Researcher: What is the target, and where is the binder meant to sit?

Modeller: It is a bacterial YbjN domain-containing protein. The site covers one face of a helix, the loop after it and nearby strands. All structures and effects here are computed, not measured, with each effect drawn from comparing predicted interfaces.

Researcher: The target sequence is: MSDALGRTVESIQKAITQVVLERGWALTQLPGKLIWSLALRGERTYACYIQIEPEEGRTVFYGVVPGTVPEPARTDAAVAITAINYGLAVGKFELDLTDGELRFSNGIDVTGTVLDPVVYARLVDHVISMLDAYVPTLSSRLALEG

The starting minibinder, 66 residues long, is: MSDEELEEKSREILLEILKILLSMRDNGEITEEIYDKAFDMIYEILMAEDPEEAYNKAVEMFNFLQ

The two are predicted to dock like this:
Amino acid sequence: MSDALGRTVESIQKAITQVVLERGWALTQLPGKLIWSLALRGERTYACYIQIEPEEGRTVFYGVVPGTVPEPARTDAAVAITAINYGLAVGKFELDLTDGELRFSNGIDVTGTVLDPVVYARLVDHVISMLDAYVPTLSSRLALEG
Amino acid sequence: MSDEELEEKSREILLEILKILLSMRDNGEITEEIYDKAFDMIYEILMAEDPEEAYNKAVEMFNFLQ
């Protein structure tokens, strides 16, 4: 890893660590990966993940919609999230067609700069807000299982 | 103290340490380089696998800054 990329990753880690401490989040690192799992409480509790992508100079945060989309409904789910995403300035719903997992992800590329902890906190808050706003509708309309 | 209680207490102590370090940096009492090294120590403690070791180190670091 070049010095510039190393400093970018360090900057990302510092911003994330500061927010984690300020918010009192409990993190568990996935072994051998720059991915941390945590549970965050919005209107409900969401399984969430913090990911650093060092070669791209960015970090991604995502929260998982509880339950999974049954296979017969995955095409309808894909159409639904496409319609929602088109109206979004940042972040997106994602559907894993293999297992029906829905999630909302948000990310930022800070190559050549420093990630501000306030910016990171807002990035995370946006994910939680989107899950709060759409999970009831998605769960009901797509017959989410689990 | 359970592992969960140790981890929670450690995070609380690390937050207080971070507040002290931010204040010292903002007031010019430490350089950015010293702040960066101290921050690395915070991260190492936060991610330590042994909750009792993490807690003891957090307390030790806090006491050093008093």

Would the swap F39->M, in the binder's second helix, disrupt binding?

Modeller: No, predicted binding improves. Methionine lies against target K14 and T17, as phenylalanine does, while binder L18 gains contact with target L21, and binder Y43 with target Q13. A slimmer, flexible side chain may let the helices settle better. This mutant becomes the reference.

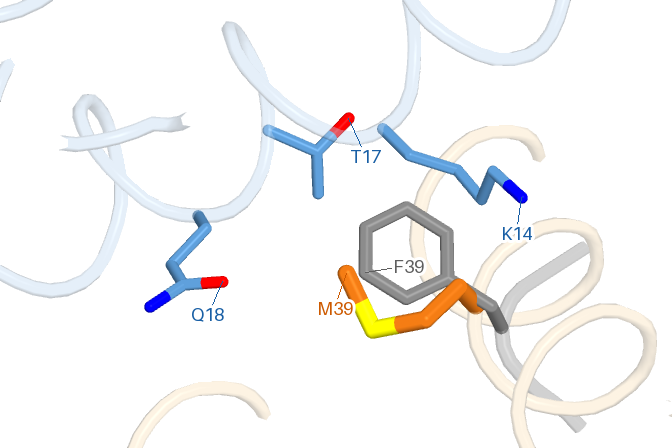
F39->M beside target K14, T17 and Q18, with the old side chain gray, the new one orange and target residues blue. Dashes in these pictures mark polar contacts in a single prediction; the text follows the consensus of the predictions, so the two can differ.

Researcher: True or false: L46->H, further along that helix, would cost some binding.

Modeller: True; the predicted loss is large. Leucine rests on target T17 and V20, whereas histidine only grazes them, L21 and L27. Binder L15 and L18 also lose target L21. A polar ring probably suits this largely hydrophobic patch poorly.

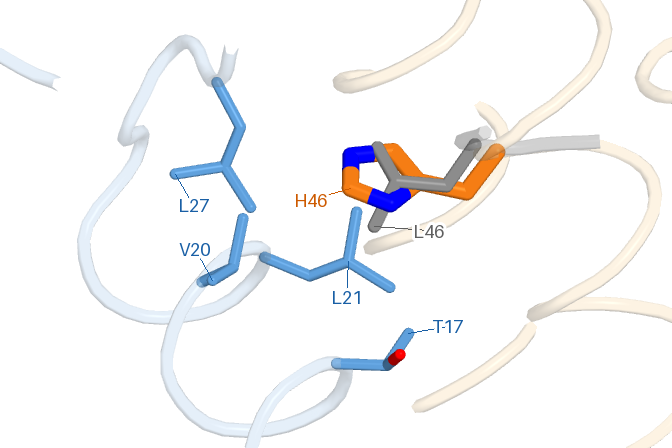
L46->H near target T17, V20, L21 and L27.

Researcher: Is the binder improved by L14->F, in its first helix?

Modeller: It appears not; modelled binding is far worse. Leucine meets target L21, but with phenylalanine the binder has no reliable placement. The ring may be too bulky.

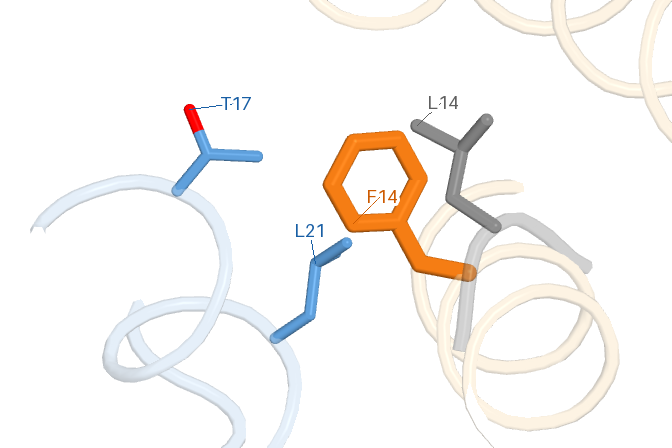
L14->F, overlaid on the reference pose, with target T17 and L21.

Researcher: Would L14->I disrupt binding?

Modeller: Yes, severely, in the prediction. Again the binder cannot be placed with confidence. Isoleucine matches leucine in size but branches nearer the backbone, so shape seems to matter beside target L21.

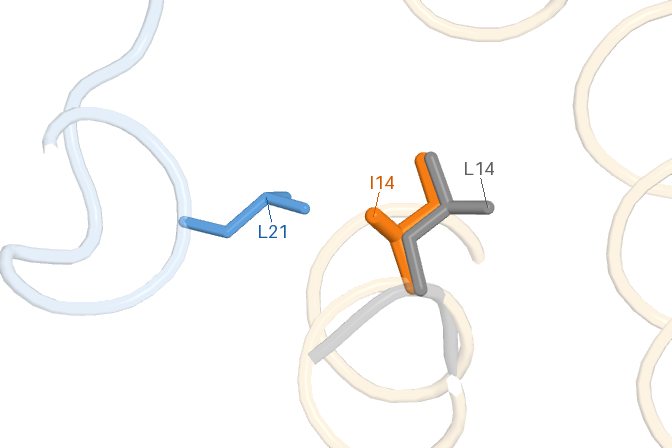
L14->I, overlaid on the reference pose, with target L21.

Researcher: True or false: L14->A would weaken binding.

Modeller: True; expected binding falls sharply, and the pose is uncertain. Alanine favors helices but is probably too short to reach target L21. With larger, smaller and differently branched replacements all faring badly, leucine's particular fit seems important.

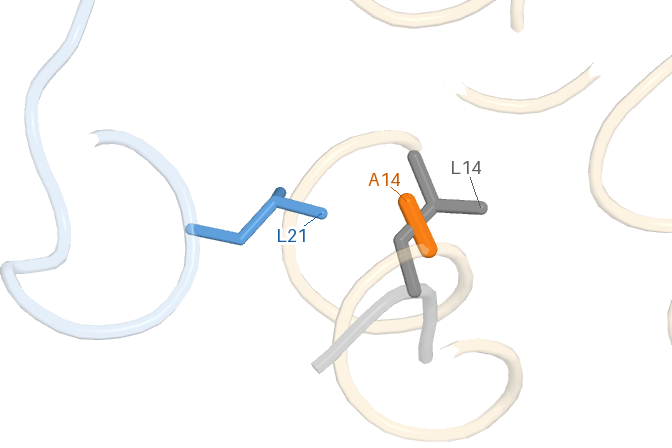
L14->A beside target L21.

Researcher: Is the binder improved by S10->T in the first helix together with D40->K in the second?

Modeller: It appears so; predicted binding rises. Binder position 10 has no stable target contact either way. At 40, an aspartate close to the likewise negative target E10 gives way to a lysine that forms a salt bridge with it. That could explain the gain, though the swaps are not separated. Both enter the reference.

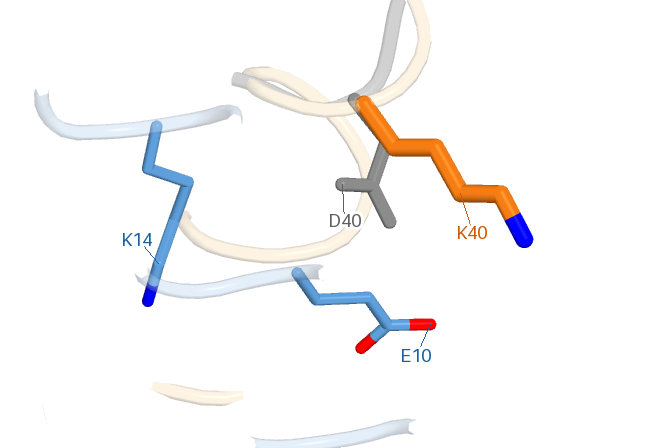
D40->K with target E10 and K14.

Researcher: Would K40->S with L46->G disrupt binding?

Modeller: Yes, modelled binding drops steeply. Serine trades the salt bridge for hydrogen bonds to target E10 and K14, while glycine gives up leucine's hold on target T17 and V20. Binder M39 and I42 also lose target T17, and binder M47 loses target L27. Glycine may leave a cavity and loosen the helix, but either swap could contribute.

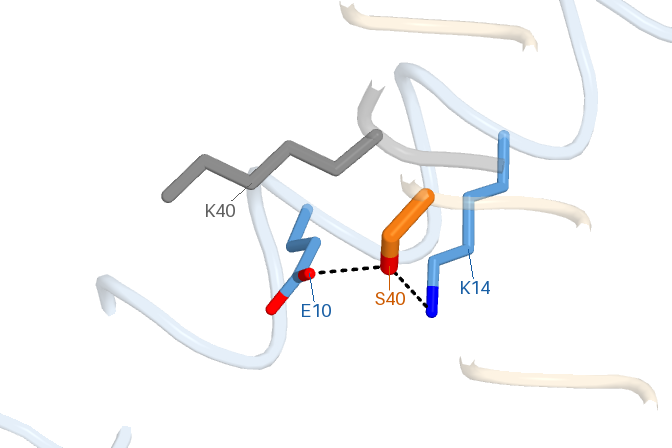
K40->S with target E10 and K14.

Researcher: True or false: L22->Q, in the first helix, would cost some binding.

Modeller: False; it is predicted to gain binding. Leucine only brushes target Q18, and glutamine brushes target Q18 and E22. An amide may suit this polar edge, though such faint contacts explain little. The reference now carries this swap.

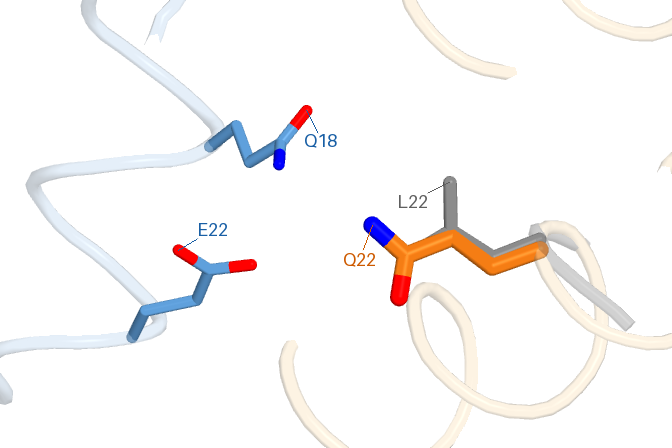
L22->Q near target Q18 and E22.

Researcher: Is the binder improved by Y43->I, in the second helix?

Modeller: It appears not; computed binding is much weaker. Tyrosine leans on target Q13, while the mutant has no dependable pose. A shorter, branched side chain may not cover the surface that the ring does.

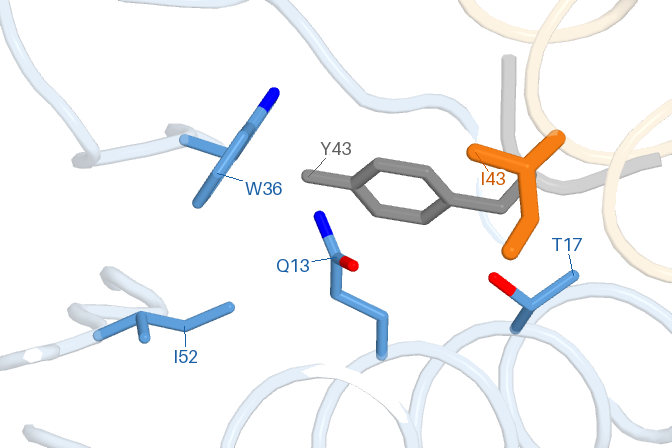
Y43->I with target Q13, T17, W36 and I52.

Researcher: Would R11->F, in the first helix, disrupt binding?

Modeller: Yes, the prediction is far worse. Arginine lies against A26 in the target's loop, whereas phenylalanine meets target V20, L21 and G24. These new contacts apparently do not replace what the long, charged side chain provides.

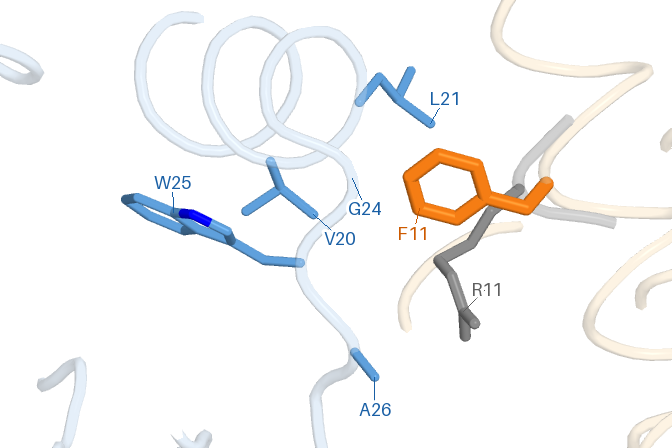
R11->F with target V20, L21, G24, W25 and A26.

Researcher: True or false: D36->N, in the second helix, would sacrifice some binding.

Modeller: True, by a wide predicted margin. The salt bridge to target K14 becomes a hydrogen bond. Asparagine is nearly the same size as aspartate but neutral, which suggests that the negative charge matters.

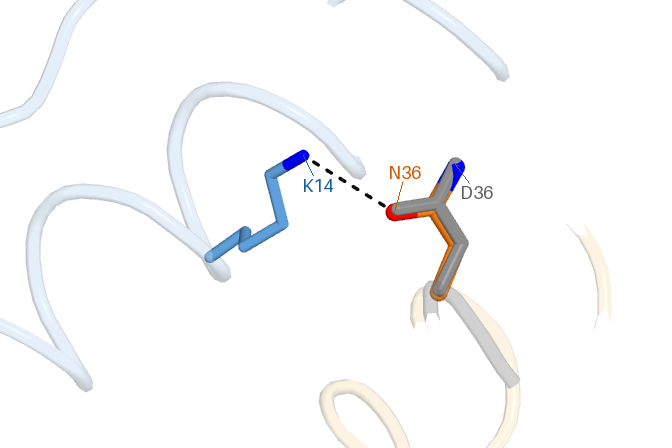
D36->N beside target K14.

Researcher: Is the binder improved by R11->Y?

Modeller: It appears not; expected binding worsens greatly. Tyrosine keeps the contact with target A26, adds W25, and hydrogen-bonds to the backbone of target W25 and L27. Those contacts do not explain the loss. Since both aromatic swaps fare badly, arginine's charge or flexibility may count.

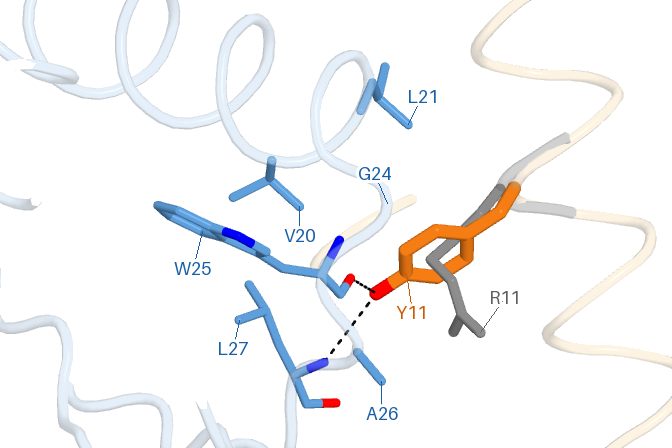
R11->Y with target V20, L21 and G24 through L27.

Researcher: Would E16->A, in the first helix, with K40->S disrupt binding?

Modeller: No, predicted binding looks undisturbed, and the reference stays as it is. Binder position 16 has no lasting target contact before or after, and serine gives up the bridge to target E10. Unless alanine compensates, that bridge is dispensable. The earlier gain may therefore owe more to removing aspartate, or to S10->T, and L46->G becomes the likelier cause of its pair's loss.

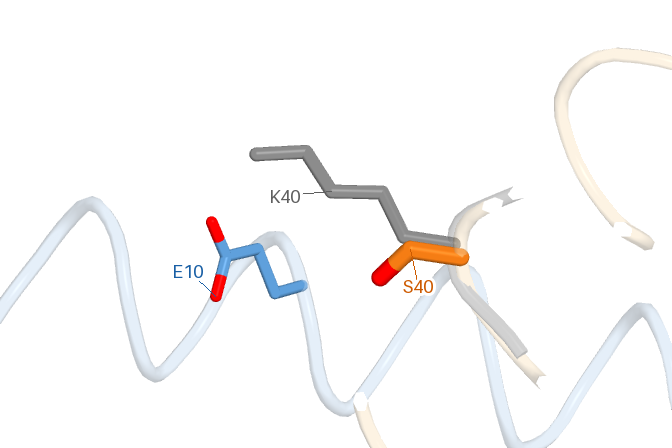
K40->S with target E10.

Researcher: True or false: L18->E in the first helix, combined with D36->M, would cost binding.

Modeller: True; the modelled loss is heavy, and no trustworthy pose emerges. Glutamate puts a charge where leucine nestles against target Q18 and L21, and methionine cannot form the salt bridge to target K14. Either or both could be responsible.

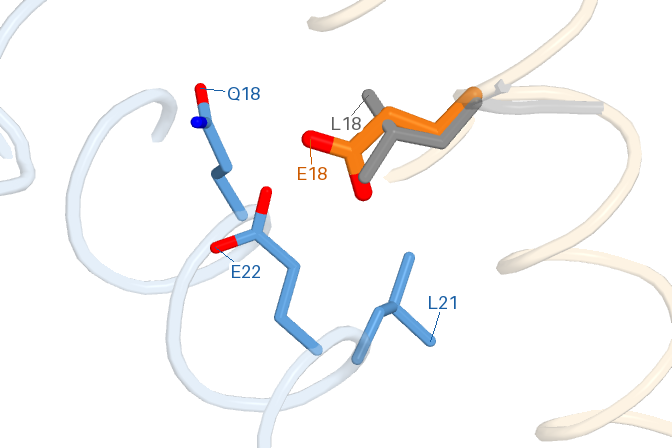
L18->E, overlaid on the reference pose, with target Q18, L21 and E22.

Researcher: Is the binder improved by I42->V, in the second helix?

Modeller: It appears not; predicted binding hardly changes. Valine is one carbon smaller yet still sits against target T17, so that carbon seems unnecessary. The reference keeps isoleucine.

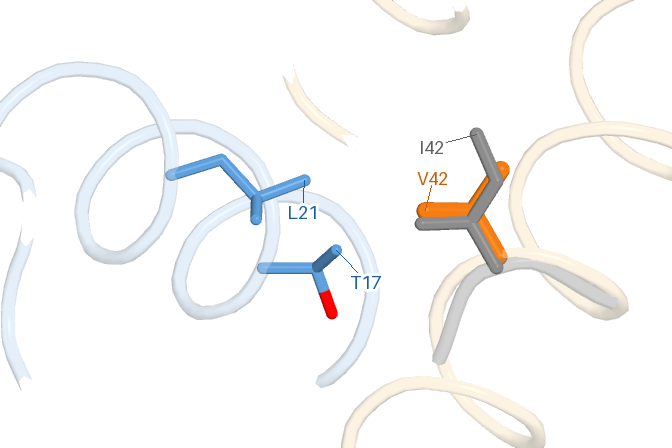
I42->V near target T17 and L21.

Researcher: Would M47->N, in the same helix, disrupt binding?

Modeller: No, computed binding is about the same. Methionine touches target L27 and W36, while asparagine both touches and hydrogen-bonds to W36. Binder Y43 gains target W36 too, but binder L46 loses target T17 and V20. The gains and losses may cancel, and methionine stays.

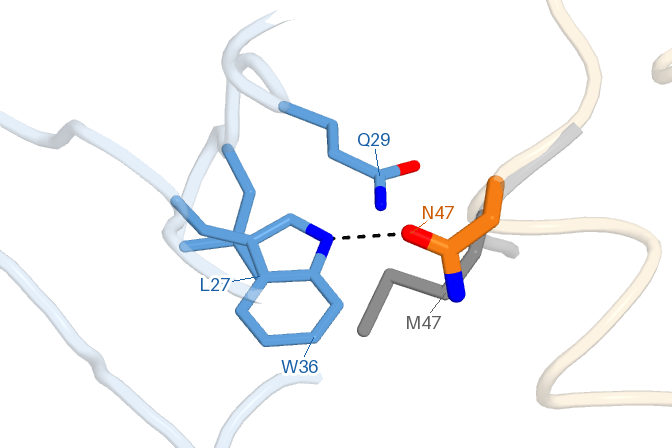
M47->N with target L27, Q29 and W36.

Researcher: Which design comes out best overall?

Modeller: The one carrying S10->T, L22->Q, F39->M and D40->K. It is predicted to bind far better than the start, with a confidently modelled interface. Its sequence is: MSDEELEEKTREILLEILKILQSMRDNGEITEEIYDKAMKMIYEILMAEDPEEAYNKAVEMFNFLQ

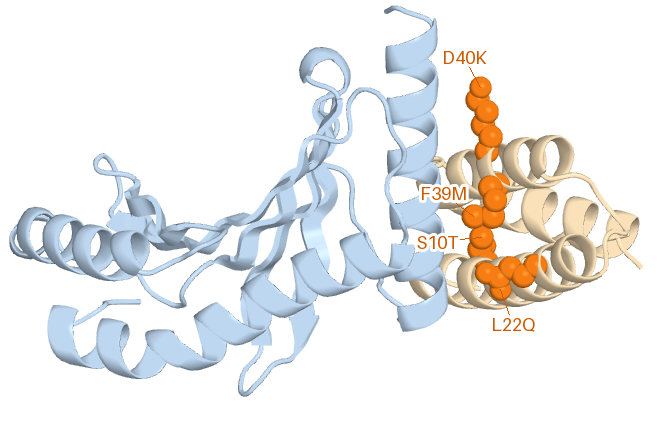
The final complex, with the target pale blue, the binder pale orange and side chains that differ from the start as orange spheres.

Researcher: What does this target want from a binder?

Modeller: The predictions favor well-fitted hydrophobic side chains along the target helix. Binder L14, L15 and L18 gather around target L21, while binder M39, I42 and L46 surround target T17. Leucine is preferred at 14 and 46, and methionine over phenylalanine at 39. Around that core, they favor binder R11 against the target's loop, binder Y43 against target Q13, and a negative charge at binder position 36 facing target K14.

There seems to be latitude for valine at binder position 42, asparagine at 47, and lysine or serine at 40, while glutamine does better than leucine at 22. The predictions argue against reshaping binder L14, aromatics at 11, isoleucine at 43, histidine at 46 and neutralizing 36. Paired swaps also caution, less certainly, against glycine at 46, glutamate at 18 and an acidic residue at 40 opposite target E10.